Researcher: The target is the YTH domain of the 30-kDa cleavage and polyadenylation specificity factor 30 from Arabidopsis thaliana.

Its sequence is: NRYFVVKSNNRENFELSVQQGVWATQRSNEAKLNEAFDSVENVILIFSVNRTRHFQGCAKMTSRIGGYIGGGNWKHEHGTAQYGRNFSVKWLKLCELSFHKTRNLRNPYNENLPVKISRDCQELEPSVGEQLASLL

The starting design is an 82-residue minibinder: SPEIERKLLELAEDVVKFAFKTIPKQDAQDLHNILFNNDPEPEEILEVLQIVKRKAKEEDKPQWQDFIDRIKEIIKMVKESQ

A model of the two together, with the target as the first chain:
């Protein structure tokens, strides 16, 4: 498995993803996710909605990014980058996991910082990703 | 403590303002997200700022060091209030 922290700008987009089984990231992240999708059976996206101080769950990436997939009428926050193309996801877990409960998990792929300190589409070292997902 | 929270907010605002003038836009956006959306402890802010300073242009390192000094003082205030 490969694990990535994914940030949602708002709760509306997170809820839309859960309802429709789609997601979109910035264009600059698409190649990295596609490489991961091609390399392993399971690409797991661990979601946090900005300003919530929680992780809200995880989904499996189920299609490459690059085709047309409808849905995802995403709400744009002022001053943020445009969304790229939709891809399909299968939601695995929904939760509200406090950042406090993850305080002892540190990511070697991100300067050994705590997992809550992650940019959008930050890859987690696989053992850390597995541990974070198990807390969800 | 309201005083500690005020100092943390002022530091975060100053850091983000400087970042948008001096480092790539995406990196400044990420730093903004870390400081305002990820609920970092003061010690974690110190860690982040040390990393940013290490990667910064030499001419900007003095200002990054000033931010580091400010978060170290806030850490001291938190410890003294316990």
């Amino acid at each position: 498995n490969r694990y990535f922290v994914v940030k949602s700008n708002n709760r509306e987009n997170f809820e839309l993803s859960v309802q429709q089984g789609v997601w979109a990231t910035q264009r600059s992240n698409e190649a990295k996710l596609n490489e991961a999708f091609d390399s392993v059976e399971n690409v797991i996206l661990i979601f946090s909605v900005n300003r919530t101080r929680h992780f809200q769950g995880c989904a499996k990436m189920t299609s490459r990014i690059g085709g047309y997939i409808g849905g995802g009428n995403w709400k744009h926050e002022h001053g943020t980058a445009q969304y790229g193309r939709n891809f399909s996801v299968k939601w695995l877990k929904l939760c509200e996991l406090s950042f406090h409960k993850t305080r002892n998990l540190r990511n070697p792929y991100n300067e050994n910082l705590p997992v809550k300190i992650s940019r959008d589409c930050q890859e987690l070292e696989p053992s850390v990703g597995e541990q974070l997902a198990s807390l969800l | 403590s309201p005083e500690i929270e005020r100092k943390l907010l002022e530091l975060a605002e100053d850091v983000v303002k400087f970042a948008f003038k001096t480092i790539p836009k995406q990196d400044a956006q990420d730093l903004h997200n870390i400081l305002f959306n990820n609920d970092p402890e003061p010690e974690e802010i110190l860690e982040v700022l040390q990393i940013v300073k290490r990667k910064a242009k030499e001419e900007d390192k003095p200002q990054w060091q000033d931010f580091i000094d400010r978060i170290k003082e806030i850490i001291k205030m938190v410890k003294e209030s316990q």

Where does it sit?

Modeller: On a site made mostly of loops, where the target's basic Lys7, Arg53, Arg106, Lys116 and Arg119 accompany nonpolar Leu113, Pro114 and Ile117 and acidic Glu111. The binder presents helices 2 and 3 and the loop joining them. All structures and outcomes here are computed, not measured.

Researcher: Each round modifies the baseline, the best design so far. What does Glu47→Phe do in helix 3?

Modeller: It ranks far lower and is dropped. The ring rests against target Leu113 but cannot replace glutamate's salt bridge to target Arg106. Binder Ile51 also loses target Leu113, and binder Arg54 its bridge to target Glu111, suggesting a disturbance along the helix.

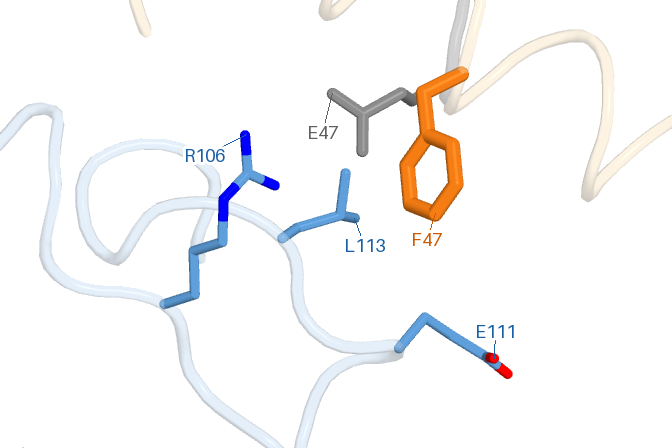
Glu47→Phe, with the old side chain gray, the new one orange, and target Arg106, Glu111 and Leu113 blue. Throughout, dashed lines are the polar contacts of just the one model drawn; a bond that most other predictions lack is treated as absent in the text.

Researcher: And Trp64→Tyr in helix 4?

Modeller: The mutation is predicted to be neutral, so the baseline stays. Neither aromatic side chain makes lasting contact with the target.

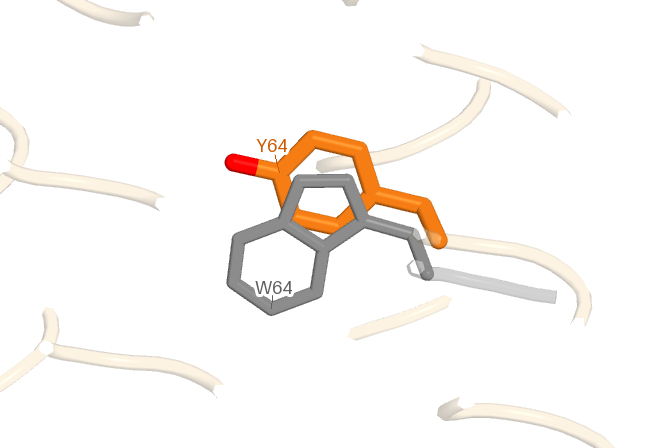
Trp64→Tyr, with no target residue near enough to draw.

Researcher: What about Asp39→Ser in the connecting loop?

Modeller: It ranks higher and becomes the baseline. Serine gives up a salt bridge to target Arg53 but still lies against it, and keeps the backbone hydrogen bond to target Lys116. Binder Glu44 gains packing against that lysine, so a small, uncharged residue may let the loop settle better.

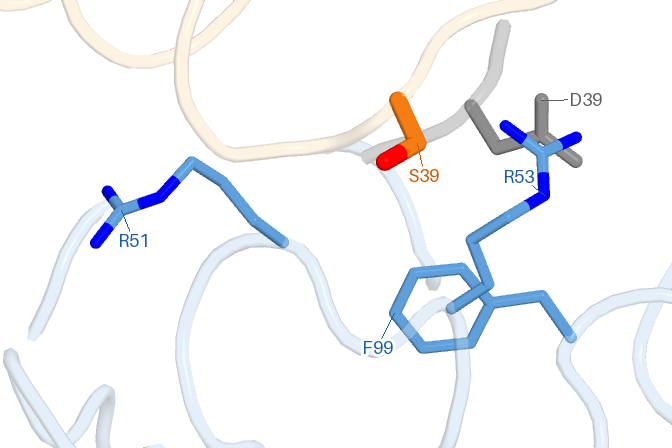
Asp39→Ser beside target Arg51, Arg53 and Phe99.

Researcher: How does Asn37→Asp fare in helix 2?

Modeller: It is predicted to be beneficial and is carried forward. A hydrogen bond to target Arg51 becomes a salt bridge, while their backbones stay bonded. Aspartate adds a hydrogen bond to target Asn50, and binder Glu44 reaches target Ile117. Adding negative charge with little change in shape plausibly suits the arginine.

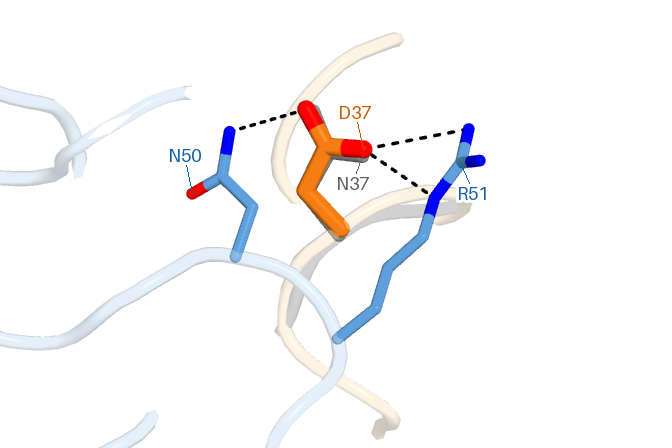
Asn37→Asp with target Asn50 and Arg51.

Researcher: And Glu41→Thr in the loop?

Modeller: It ranks about level and is not kept. Threonine loses the salt bridge to target Arg53 and only grazes target Lys116, so that bridge appears dispensable.

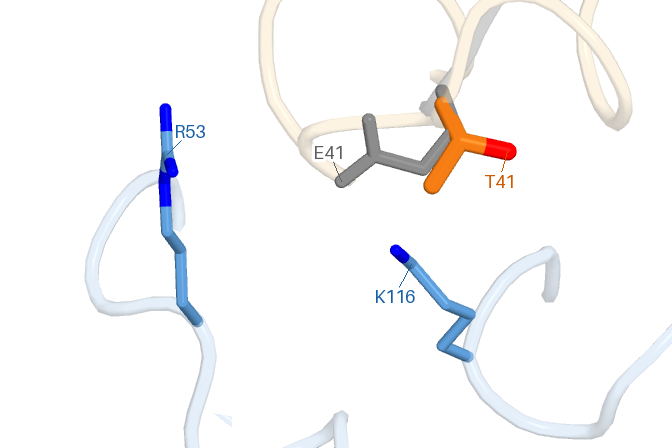
Glu41→Thr near target Arg53 and Lys116.

Researcher: What happens with Asp37→Leu?

Modeller: It probably ranks lower, so aspartate stays. Leucine lies against target Asn50 and Arg51 and preserves the backbone bond, but its hydrocarbon side chain forms neither the hydrogen bond nor the salt bridge. Binder Asn38 also loses its bond to target Lys116's backbone. Packing seems an incomplete substitute here.

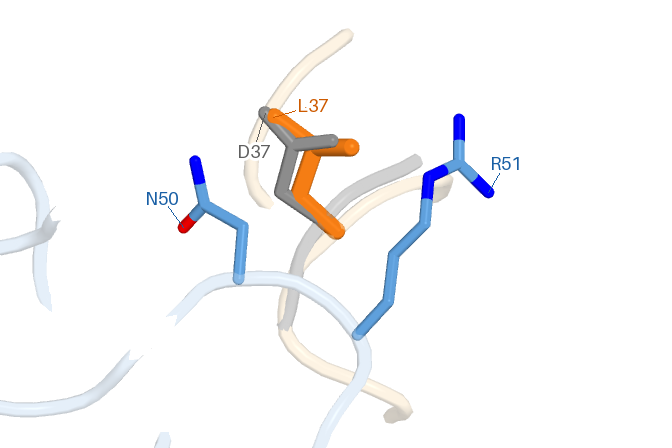
Asp37→Leu with target Asn50 and Arg51.

Researcher: What of Glu41→Tyr?

Modeller: This is predicted to be strongly deleterious and is discarded. Tyrosine trades the bridge to target Arg53 for a hydrogen bond to target His100. Binder Asn38 and Ser39 gain contacts, but Asp37 loses its hydrogen bond to target Asn50, and Glu44 its packing against target Lys116. Since threonine loses the same bridge harmlessly, the bulky ring rearranging the loop is the likelier cause.

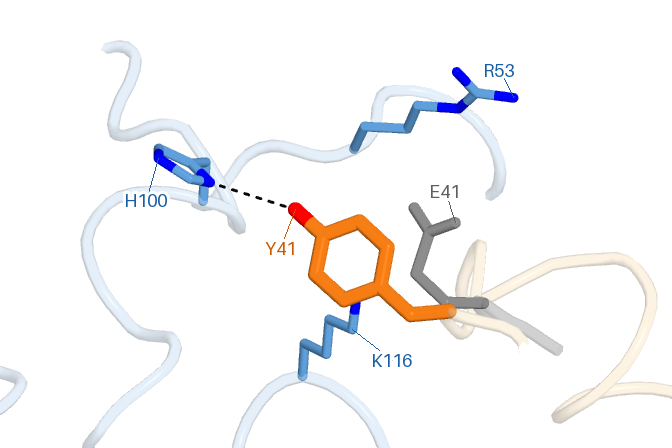
Glu41→Tyr among target Arg53, His100 and Lys116.

Researcher: How about Asp37→Thr together with Glu47→Asp?

Modeller: The pair ranks far lower, leaving the baseline unchanged. Threonine cannot form the salt bridge to target Arg51. Asp47 keeps its charge but loses target Arg106, presumably because it is shorter. The two effects cannot be separated.

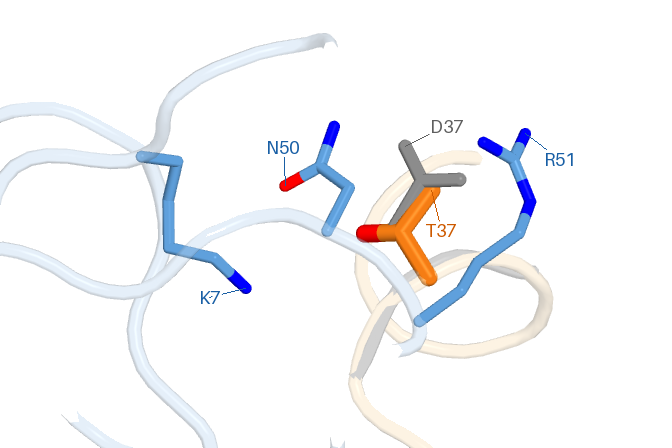
Asp37→Thr with target Lys7, Asn50 and Arg51.

Researcher: And Gln26→Asn in helix 2?

Modeller: The prediction is neutral, and glutamine remains. Neither amide engages the target consistently, and binder Glu44 loses its contact with target Ile117 at no evident cost.

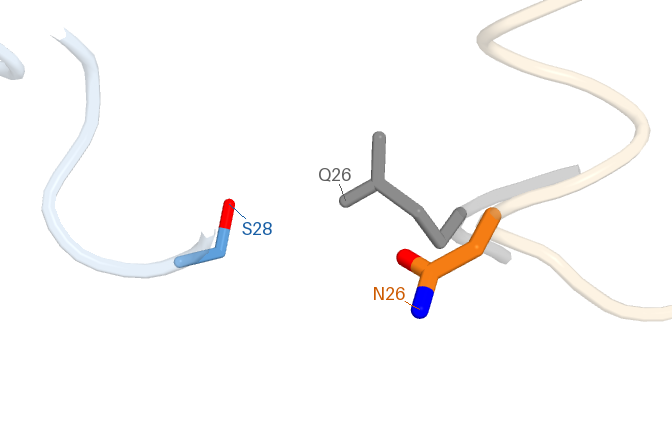
Binder Gln26→Asn near target Ser28.

Researcher: What about Asn38→Tyr in the loop with Asp69→Asn in helix 4?

Modeller: Together they rank slightly higher, and both enter the baseline. Asn38's hydrogen bonds to target Lys7 and the backbones of target Lys116 and Ser118 give way to a ring lying across target Lys7, Ile117, Ser118 and Arg119. Binder Asp37 loses its hydrogen bond to target Asn50. Position 69 has no stable target contact before or after, but neither mutation can be credited alone.

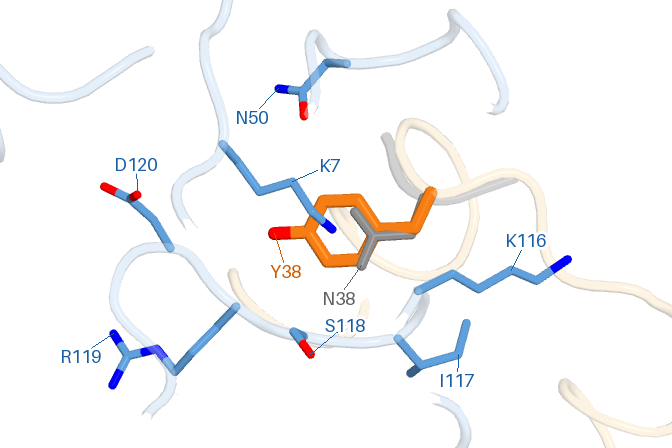
Asn38→Tyr with target Lys7, Asn50 and Lys116 through Asp120.

Researcher: What does Glu44→Asp do in helix 3?

Modeller: It is predicted to be neutral and is not adopted. The shorter acid stops packing against target Pro114 and Lys116 but keeps its salt bridge to the lysine. Binder Ser39 loses its backbone bond to that lysine, while binder Glu41 gains a bridge to target Arg53, perhaps compensating.

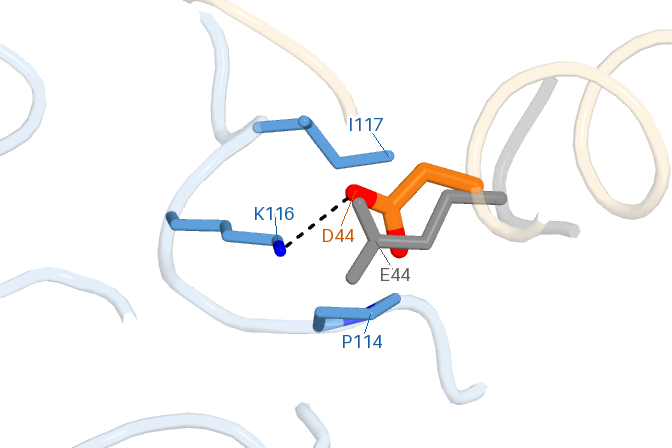
Glu44→Asp beside target Pro114, Lys116 and Ile117.

Researcher: And Asp37→His with Glu47→Thr?

Modeller: That combination ranks far lower and is set aside. Histidine hydrogen-bonds to target Arg51 and threonine meets target Leu113, but the salt bridges to target Arg51 and Arg106 disappear. Binder residues 25 to 27 gain contacts while Tyr38 and Ser39 lose some, suggesting that the binder shifts without those charge pairs.

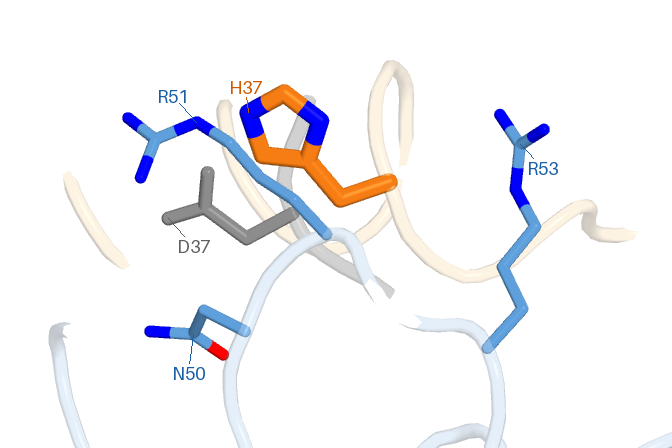
Asp37→His with target Asn50, Arg51 and Arg53.

Researcher: What about the reversal Tyr38→Asn, keeping Asn69?

Modeller: It ranks about the same, so tyrosine stays. Asparagine recovers its hydrogen bonds to target Lys7, Lys116 and Ser118 in place of the ring's packing. The two ways of filling this spot look comparable, so the earlier slight gain cannot be assigned to tyrosine.

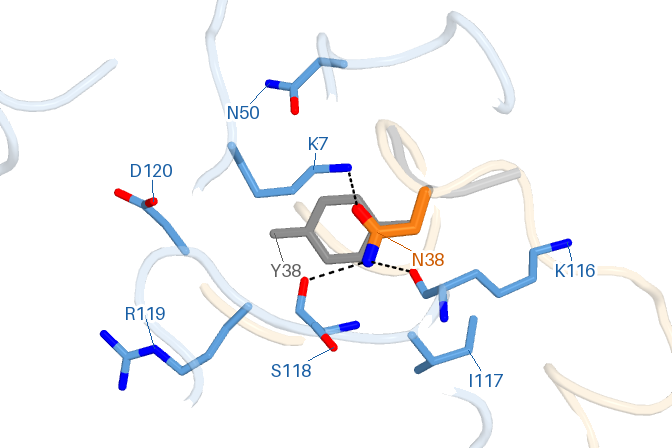
Tyr38→Asn with target Lys7, Asn50 and Lys116 through Asp120.

Researcher: How do Asp37→Tyr and Glu44→Gln fare together?

Modeller: They are predicted to be deleterious, and neither is kept. Tyr37 contacts target Asn50 and Arg51 without a salt bridge, and Gln44 offers target Lys116 a hydrogen bond instead of a charge pair. Removing two acids facing basic residues plausibly hurts, though each one's share is unknown.

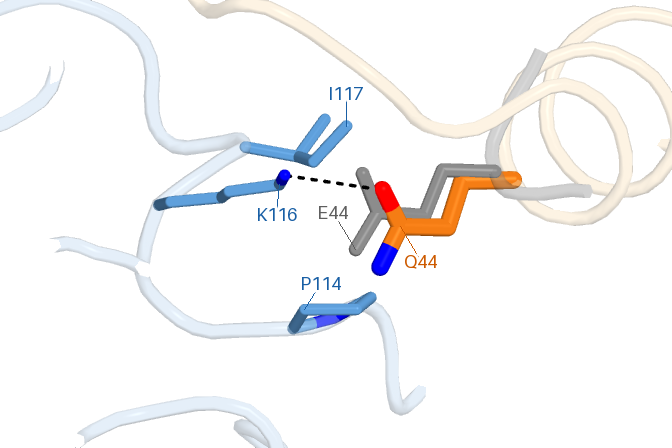
Glu44→Gln beside target Pro114, Lys116 and Ile117.

Researcher: And Glu41→Tyr, now that the baseline has Tyr38?

Modeller: It ranks far lower here too and is rejected. Glu41 only brushes target Arg53 and Lys116 in this baseline, whereas tyrosine again bonds to target His100. Binder Asp37 loses its packing against target Asn50 and its backbone bond to target Arg51, which fits the idea that the ring displaces neighbouring contacts.

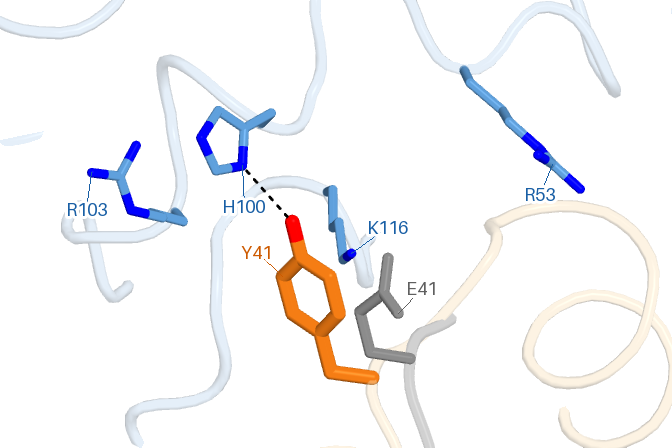
Glu41→Tyr among target Arg53, His100, Arg103 and Lys116.

Researcher: What does the reversal Ser39→Asp do?

Modeller: The design ranks lower, so serine is retained. Aspartate restores the salt bridge to target Arg53, while binder Tyr38 slips off target Arg119. The contacts do not clearly explain the drop, but serine is now preferred in two backgrounds.

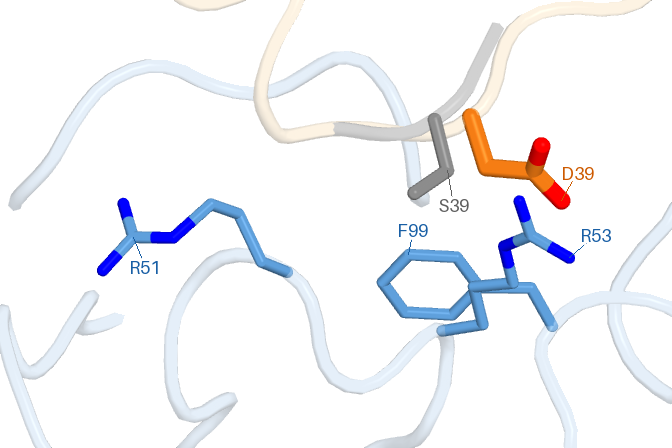
Ser39→Asp beside target Arg51, Arg53 and Phe99.

Researcher: What about Asp30→Gln in helix 2?

Modeller: It is predicted to be neutral, and the baseline holds. Glutamine still rests against target Arg119 without the salt bridge, so charge seems optional here.

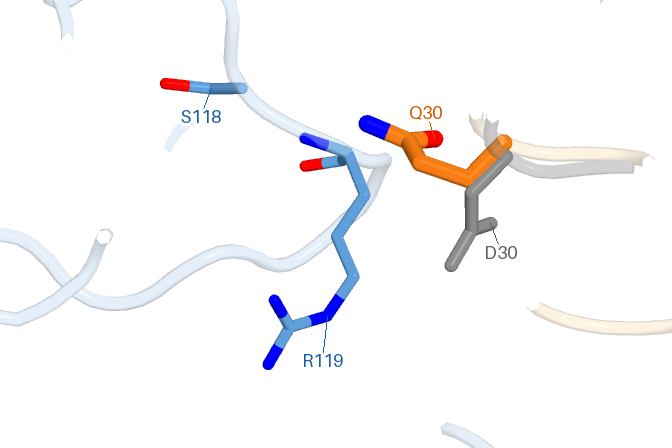
Asp30→Gln near target Ser118 and Arg119.

Researcher: And Asp37→Thr with Arg54→Asn in helix 3?

Modeller: This pair ranks lower and is not carried forward. Thr37 keeps the backbone bond to target Arg51 but not the salt bridge, and the shorter, uncharged Asn54 loses target Glu111. Binder Tyr38 also leaves target Ile117 and Arg119. Either mutation could be responsible.

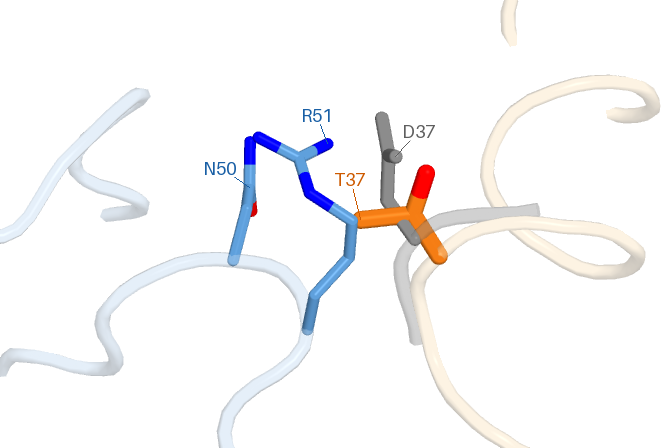
Asp37→Thr with target Asn50 and Arg51.

Researcher: Which design is best overall?

Modeller: The one carrying Asn37→Asp, Asn38→Tyr, Asp39→Ser and Asp69→Asn. It ranks far higher than the start, and its interface is predicted with confidence.

Its sequence is: SPEIERKLLELAEDVVKFAFKTIPKQDAQDLHNILFDYSPEPEEILEVLQIVKRKAKEEDKPQWQDFINRIKEIIKMVKESQ

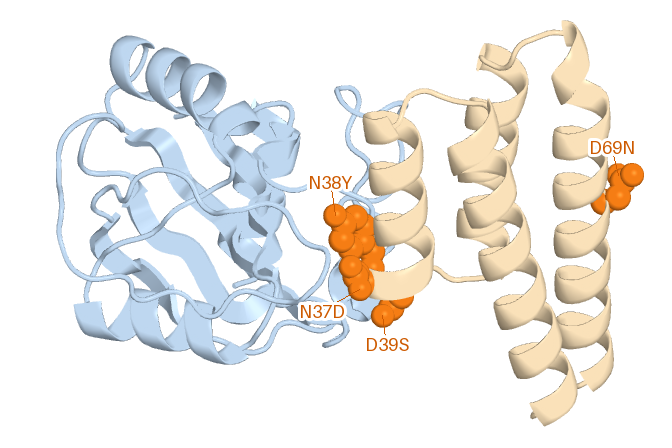
The whole final complex, with the target pale blue, the binder pale orange, and side chains that differ from the start as orange spheres.

Researcher: So what does this target want from a binder?

Modeller: The predictions favor well-placed acids: Asp37 against target Arg51, and Glu47, apparently needing its full length, against target Arg106. Position 44 accepts either acid opposite target Lys116. In the binder's loop they favor small, uncharged Ser39, while position 38 takes either asparagine's hydrogen bonds or tyrosine's packing.

Binder Ile34, Val48 and Ile51 cover target Ile117 and Leu113, and binder Arg54 and Lys55 pair with target Glu111, although no round tests these singly.

The predictions argue against tyrosine at 41, phenylalanine at 47, aspartate at 39 and, with less certainty for any one substitute, removing the charge at 37. Even on this basic surface, salt bridges differ in value: those from binder positions 30 and 41 look expendable, while those from 37 and 47 look worth preserving.